Side-chain substitutions in a minibinder against chitooligosaccharide deacetylase

The target was chitooligosaccharide deacetylase from Alphaproteobacteria.

Target sequence: MYGRANVPHGLMFHHFTDAKHPAGQGAITADQFSDMLRYAGLQRILSPETWKQKARSGRLAPGDLCITFDDALLCQYEIAKPVLDDLGLQAFWFVYSGVFEGRADRLEIYRHYRTTRFQDVDAFYEAFFRSLSCSVHRDQYHAARSEFANLSYLKEFGFYSDTDRLFRYLRDRILGPSGYFEAMDQMIEGDPSYSRSKAGEALWMKQHHLKQLYESGHEIGLHSYTHPTSIADLPTDEQRAEYEKNLTHLQKALGVTPDTMSHPCGSYNEETLVVLRNMDVKMGFVSSMKLVDDPLCLPRQDHSNIAIEMGMR

Starting binder: MTPERKKHFREARTLYAMQDAILAELRAEARRTGTPEAKELYAKFKEMFKEEQQFVFTKWLELIS

Folding the sequences together gives this model.
């Protein structure tokens, strides 16, 4: 039975998969989502309206749950929303709005590229290695591959194949994050069969999806403009710009002013909270179960932890 | 829990602890120097490790499916 901690919290979801939406990046199926909600306890899951009312009045009970989604991914609308409809449930949807202005997240693009252009991860690795062998990294690649044959890099982790280990050696020790991102971008740019524009259409919701969710009793809230990985490390005026652009976009899309949010990558500091309070944001969620005594920092359980607990059973 | 699931959980936890240690050092350096370069390096490693943790979770999903 889920929820032995007896703390009211959100359930945090991101990626879903079916025939249309590629697997990977921790994506779960409609059936897995339904199973997780049943495991959590359907009767414990409050609507956004009820959750907000109870939170504001200090009346959230230890068993109270809510459902939350981050990042405005189309797979959430197409896979998770129908499950919620069948169960009579509503959720919070936290939306970073730069995606509607062509600001695609590189990790989502990389995932989409790997899963749509290649039959499996090994086919991707082969293409990646071939790409390096034909690039400015050619000499580094050949030296590293020779060196790797004599190493046990990541061999202590049984979930990695030998090719998984080689790819990670190249990424982690030879290229580093900058070199890795450059290599991925070069592969994608050089592939005439792949379009970042079409990938964006497949990955993210459109404006009308937000309106449809709002009109169906769901809550639409803030998740910044560009989804920075460390918003807390930005100057206050840049943090403010992130949330103000986000708010302006959602106000225009919905005709109302959102007053809920979730912190991108769980990143915030005291300046962040001041910015949000000055914008009349009343409620916010973090990305972990760590308790913080602030209405902008409500705890959330990542779906991966629920899946692990279910698999332990 | 099956032995395979227990092993995966232990190994994933070990990997994440290694990543957290690296990120803590990078964040401390970025805070100490305050340079755009150090801040960007921290952000890029955090991004890269987020991608890796998702891969490891996908392997868990395959194991329990």

All structures and binding outcomes here were computed predictions, and none was measured.

1. Against the starting binder, our first parent sequence, E11->I/Y42->I was predicted to give a far poorer binder. In helix 1, E11 had rested against target F157 and F159 and hydrogen-bonded to the G158 backbone, while Y42 in helix 2 only grazed the target. The variant could not be placed reliably. Losing the glutamate seemed the likelier cause, though this step did not isolate it.

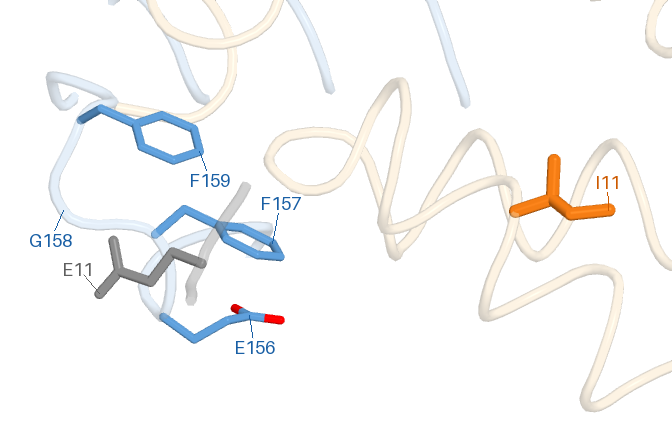
E11->I is overlaid on the parent's pose near target F157, G158 and F159, with the old side chain gray, the new one orange and target residues blue. In every panel, a dashed line is a polar contact in that particular model; the discussion ignores those that don't recur across predictions.

2. When F9->L/F45->Q was introduced, predicted binding improved. The smaller L9 kept contact with target I308 but not M312, and the polar Q45 only brushed target P177, where the phenylalanine had packed. The contacts did not explain the gain, but neither ring appeared necessary. Both substitutions were carried into the new parent sequence.

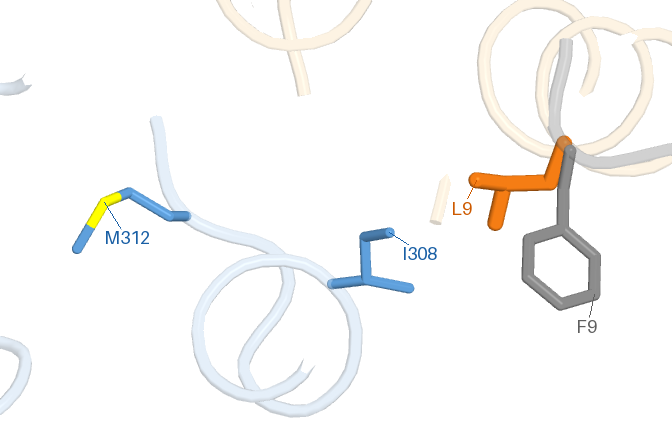
F9->L is shown beside target I308 and M312.

3. Introducing K46->F/T58->S into helix 2 sharply lowered predicted affinity. F46 kept the lysine's contact with target T229 and added C265, and S58 retained the hydrogen bond to the target G26 backbone. Helix 1, however, traded contacts at target I308 and F157 for others along G158 to Y160, so the cost may have arisen away from the substitutions.

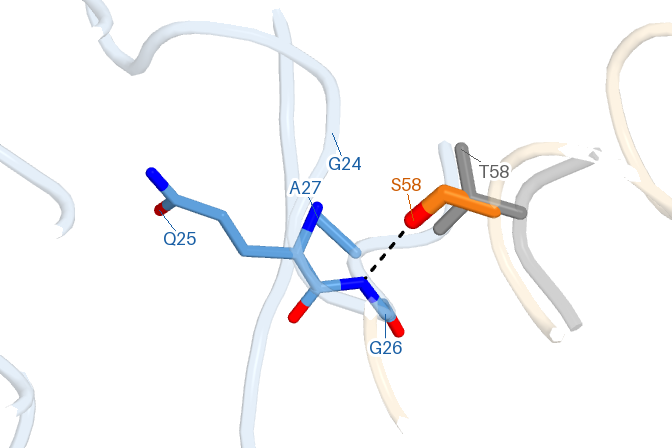
T58->S is shown beside target G24 to A27.

4. Against the parent sequence, F55->W/K59->L was predicted to leave a poorer binder. The bulkier W55 moved from target Y160 and R168 to Q25, R114 and F167, while position 59 switched from target F159 to Y160. Binder E52 also stopped packing against Y160, suggesting a disturbed fit around that tyrosine.

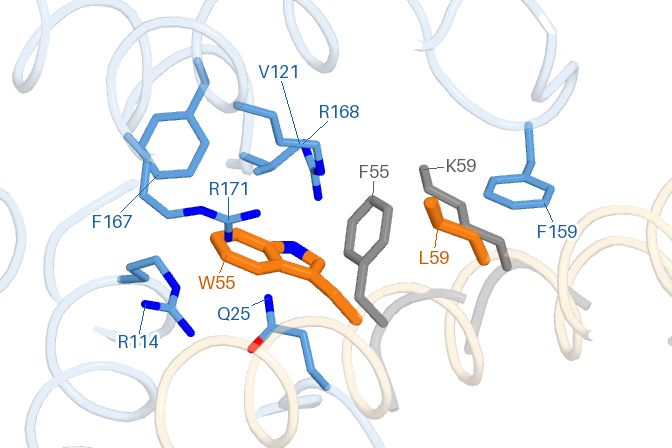
F55->W/K59->L is shown with target Q25, R114, F159, F167 and R168.

5. When H8->Q/L15->I entered helix 1, modelled binding was greatly weakened. H8 had lain against target F159, whereas Q8 found no lasting partner. I15 kept the leucine's contacts with target F157 and F159 and added Y160. Either the lost ring or isoleucine's poorer suitability for a helix could have contributed.

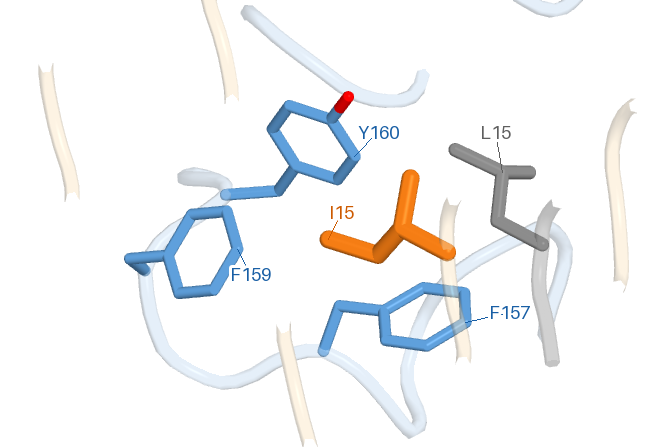
L15->I is shown with target F157, F159 and Y160.

6. Introducing A43->T/E51->D into helix 2 lowered the expected affinity. T43 lost the alanine's contact with target T229. D51 kept the salt bridge to target R114 and gained a hydrogen bond to Y180, but the binder shifted, and its L9 and L15 lost target I308 and F159, respectively. Accommodating a shorter acid or a branched threonine may have displaced it.

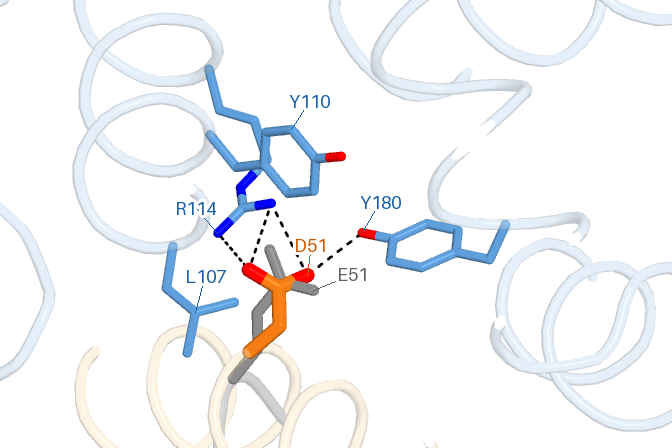
E51->D is shown near target L107, R114 and Y180, with the parent overlaid on the new pose.

7. Compared with the parent sequence, A43->Y/E52->Y was predicted to make a much poorer binder. A43 had touched target T229, and E52, midway along helix 2, had formed salt bridges with target R168 and R171 and a hydrogen bond with Y160. No dependable pose emerged. Tyrosine could not supply the charge those arginines probably favored, although bulk at 43 may also have hurt.

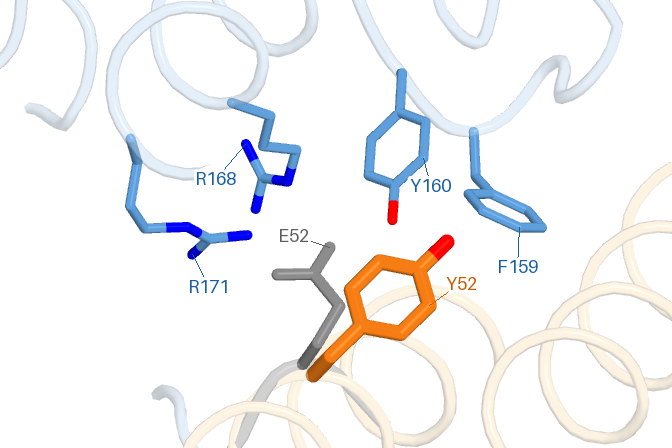
E52->Y is overlaid on the parent's pose near target Y160, R168 and R171.

8. When E47->D/E52->A was introduced, predicted binding fell steeply, again leaving the pose uncertain. E47 had touched target L107 near the like-charged D105, and aspartate kept that charge on a shorter side chain. Alanine removed the acid facing the target's arginine pair. Together with step 7, this pointed to E52 as an anchor, though it was never changed alone.

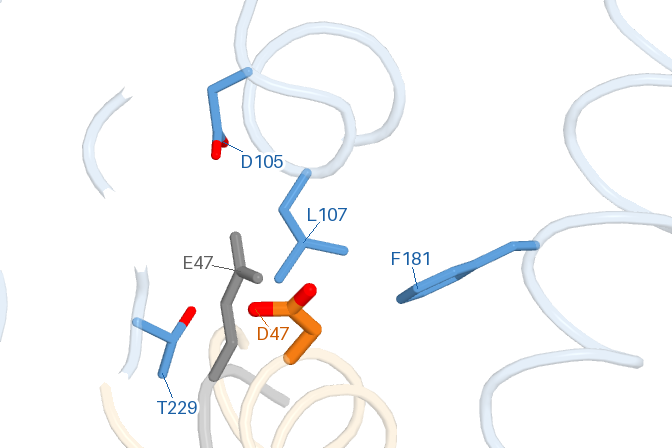
E47->D is overlaid on the parent's pose near target D105 and L107.

9. Introducing F55->Y/F57->M into helix 2 kept predicted affinity about the same. Y55 preserved the ring's contacts with target Y160 and R168 and added a hydrogen bond to D164. The flexible M57 held target G26 and S304, exchanging H303 and A307 for I308. The substitutions were either both tolerated or offset each other, and neither was kept.

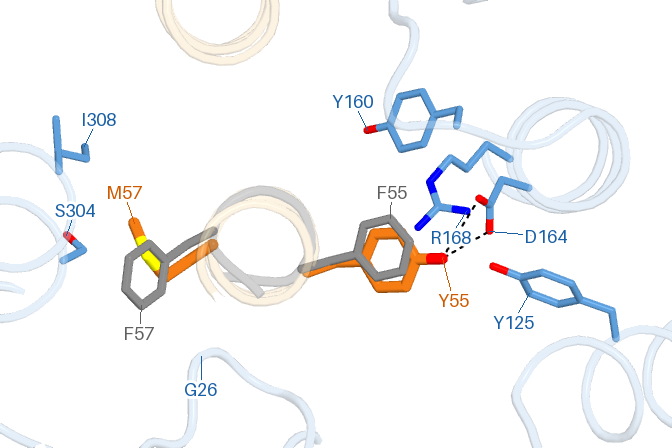
F55->Y/F57->M is shown with target G26, Y160, D164, R168, S304 and I308.

10. Against the parent sequence, T58->S/W60->V was predicted to yield a poorer binder. Near the end of helix 2, W60 had covered target A307, I308 and G311, but the small valine touched F159 instead. S58 still bonded to the target G26 backbone. Lost tryptophan packing was a plausible cause, but serine had also featured in the decline at step 3.

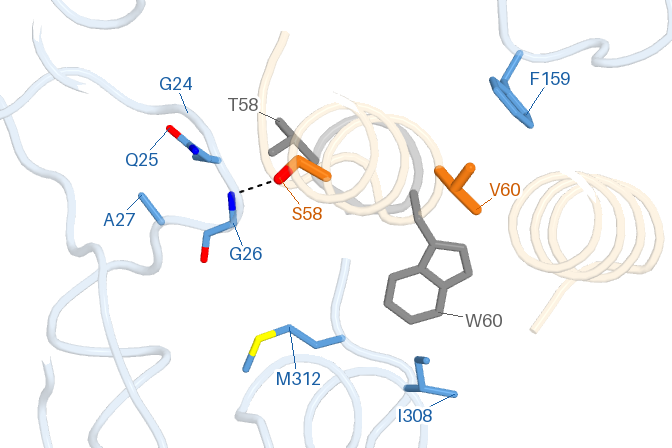
T58->S/W60->V is shown with target G26, F159, I308 and M312.

11. When H8->T/E11->M was introduced, computed binding was much weaker. T8 scarcely reached the histidine's partner, target F159. M11 kept target F157 but lost F159 and the hydrogen bond to the G158 backbone. As in step 1, a hydrophobic side chain at 11 accompanied a large loss, suggesting that this aromatic loop also needed a polar partner.

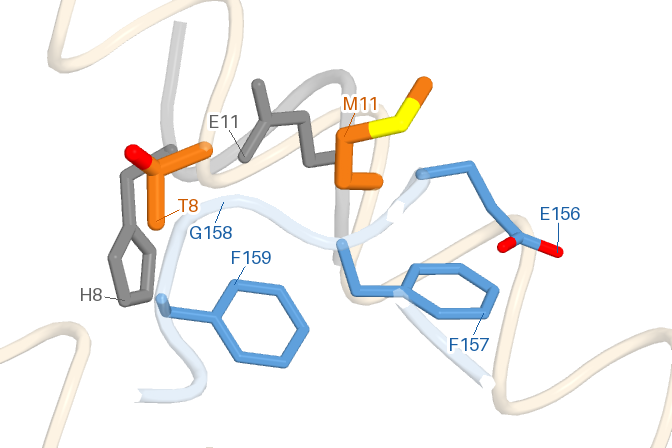
H8->T/E11->M is shown beside target E156 to F159.

12. Introducing K46->F/K50->R reduced predicted affinity. F46 gave up the lysine's contact with target T229 and only skimmed C265, while position 50 stayed marginal to the interface. As in step 3, binder L9 and T14 lost target I308 and F157, respectively, hinting that phenylalanine at 46 unsettled the placement of helix 1.

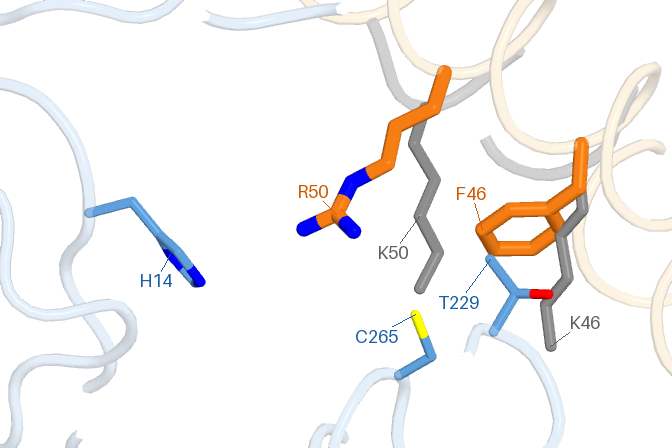
K46->F/K50->R is shown with target H14, T229 and C265.

13. Against the parent sequence, K44->F/E47->Y was predicted to give a better binder. Both old residues, in helix 2, had faced like charges: K44 near target R106, and E47 near target D105. F44 gave up a hydrogen bond to target S178 but kept P177 and F181 and added G176 and Y180. Y47 stayed against target L107. Less repulsion and broader nonpolar packing probably helped, and both substitutions joined the parent sequence.

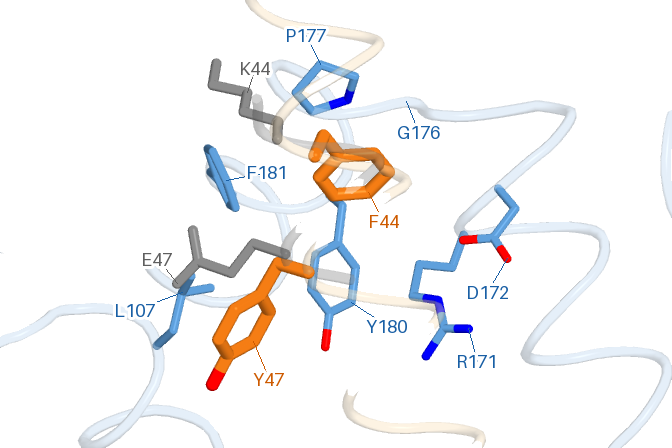
K44->F/E47->Y is shown with target L107, G176, P177, Y180 and F181.

14. When Y47->Q/Q54->G was introduced, predicted binding was essentially unchanged. Q47 kept target L107 and hydrogen-bonded to T229. G54 lost the glutamine's hydrogen bonds to target R111 and the G26 backbone, retaining only faint contact with Q25 and G26. The gain may have balanced the losses, and the parent sequence stood.

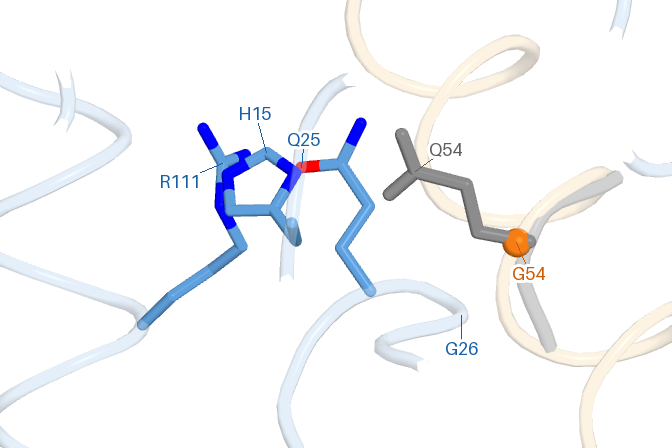
Q54->G is shown with target Q25, G26 and R111.

15. Introducing T14->S/L61->F left the expected affinity about where it was. In helix 1, the smaller S14 loosened contact with target F157. Near the binder's C terminus, F61 settled against target I28, Q32, M36 and A307, a patch leucine had hardly reached. The added packing brought no net benefit, and the pair was not kept.

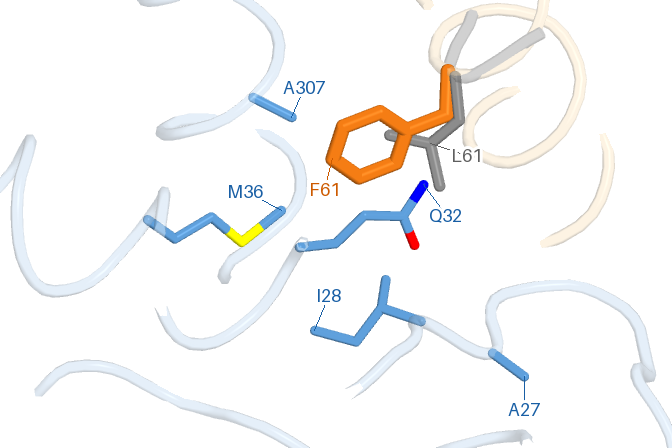
L61->F is shown with target I28, Q32, M36 and A307.

The best design overall carried F9->L/K44->F/F45->Q/E47->Y and was predicted to bind far better than the start: MTPERKKHLREARTLYAMQDAILAELRAEARRTGTPEAKELYAFQKYMFKEEQQFVFTKWLELIS

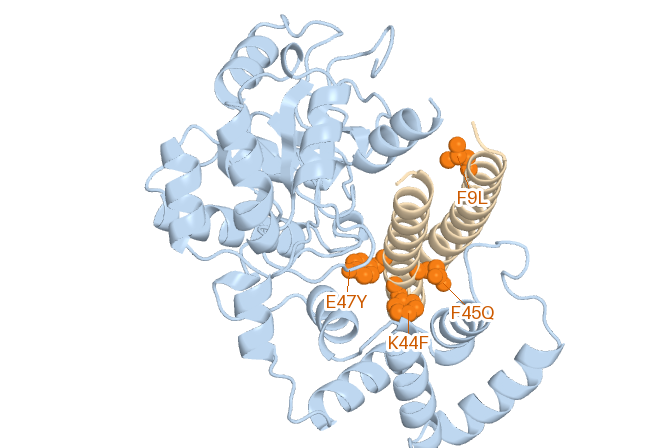
The final complex is shown with the target pale blue, the binder pale orange and the side chains changed from the start as orange spheres.

Because substitutions came in pairs, the preferences of single positions remained inferences. In helix 2, the predictions favored glutamates at binder positions 51 and 52, the first facing target R114 and the second R168 and R171. They also favored phenylalanine at 44 against target P177, Y180 and F181, with an uncharged residue at 47 beside target L107. Farther along, they favored phenylalanine or tyrosine at 55, threonine at 58 by the target G26 backbone, and tryptophan at 60 over target A307, I308 and G311.

In helix 1, the predictions favored E11 and L15 against the target loop from F157 to Y160, and leucine sufficed at 9. Keeping H8 looked prudent, although it no longer packed against target F159 in the final design. The changes to avoid, on these predictions, were removing the acids at 11 or 52, shortening the one at 51, enlarging A43, shrinking W60, placing phenylalanine at 46 or tryptophan at 55, and setting like charges beside target D105 and R106.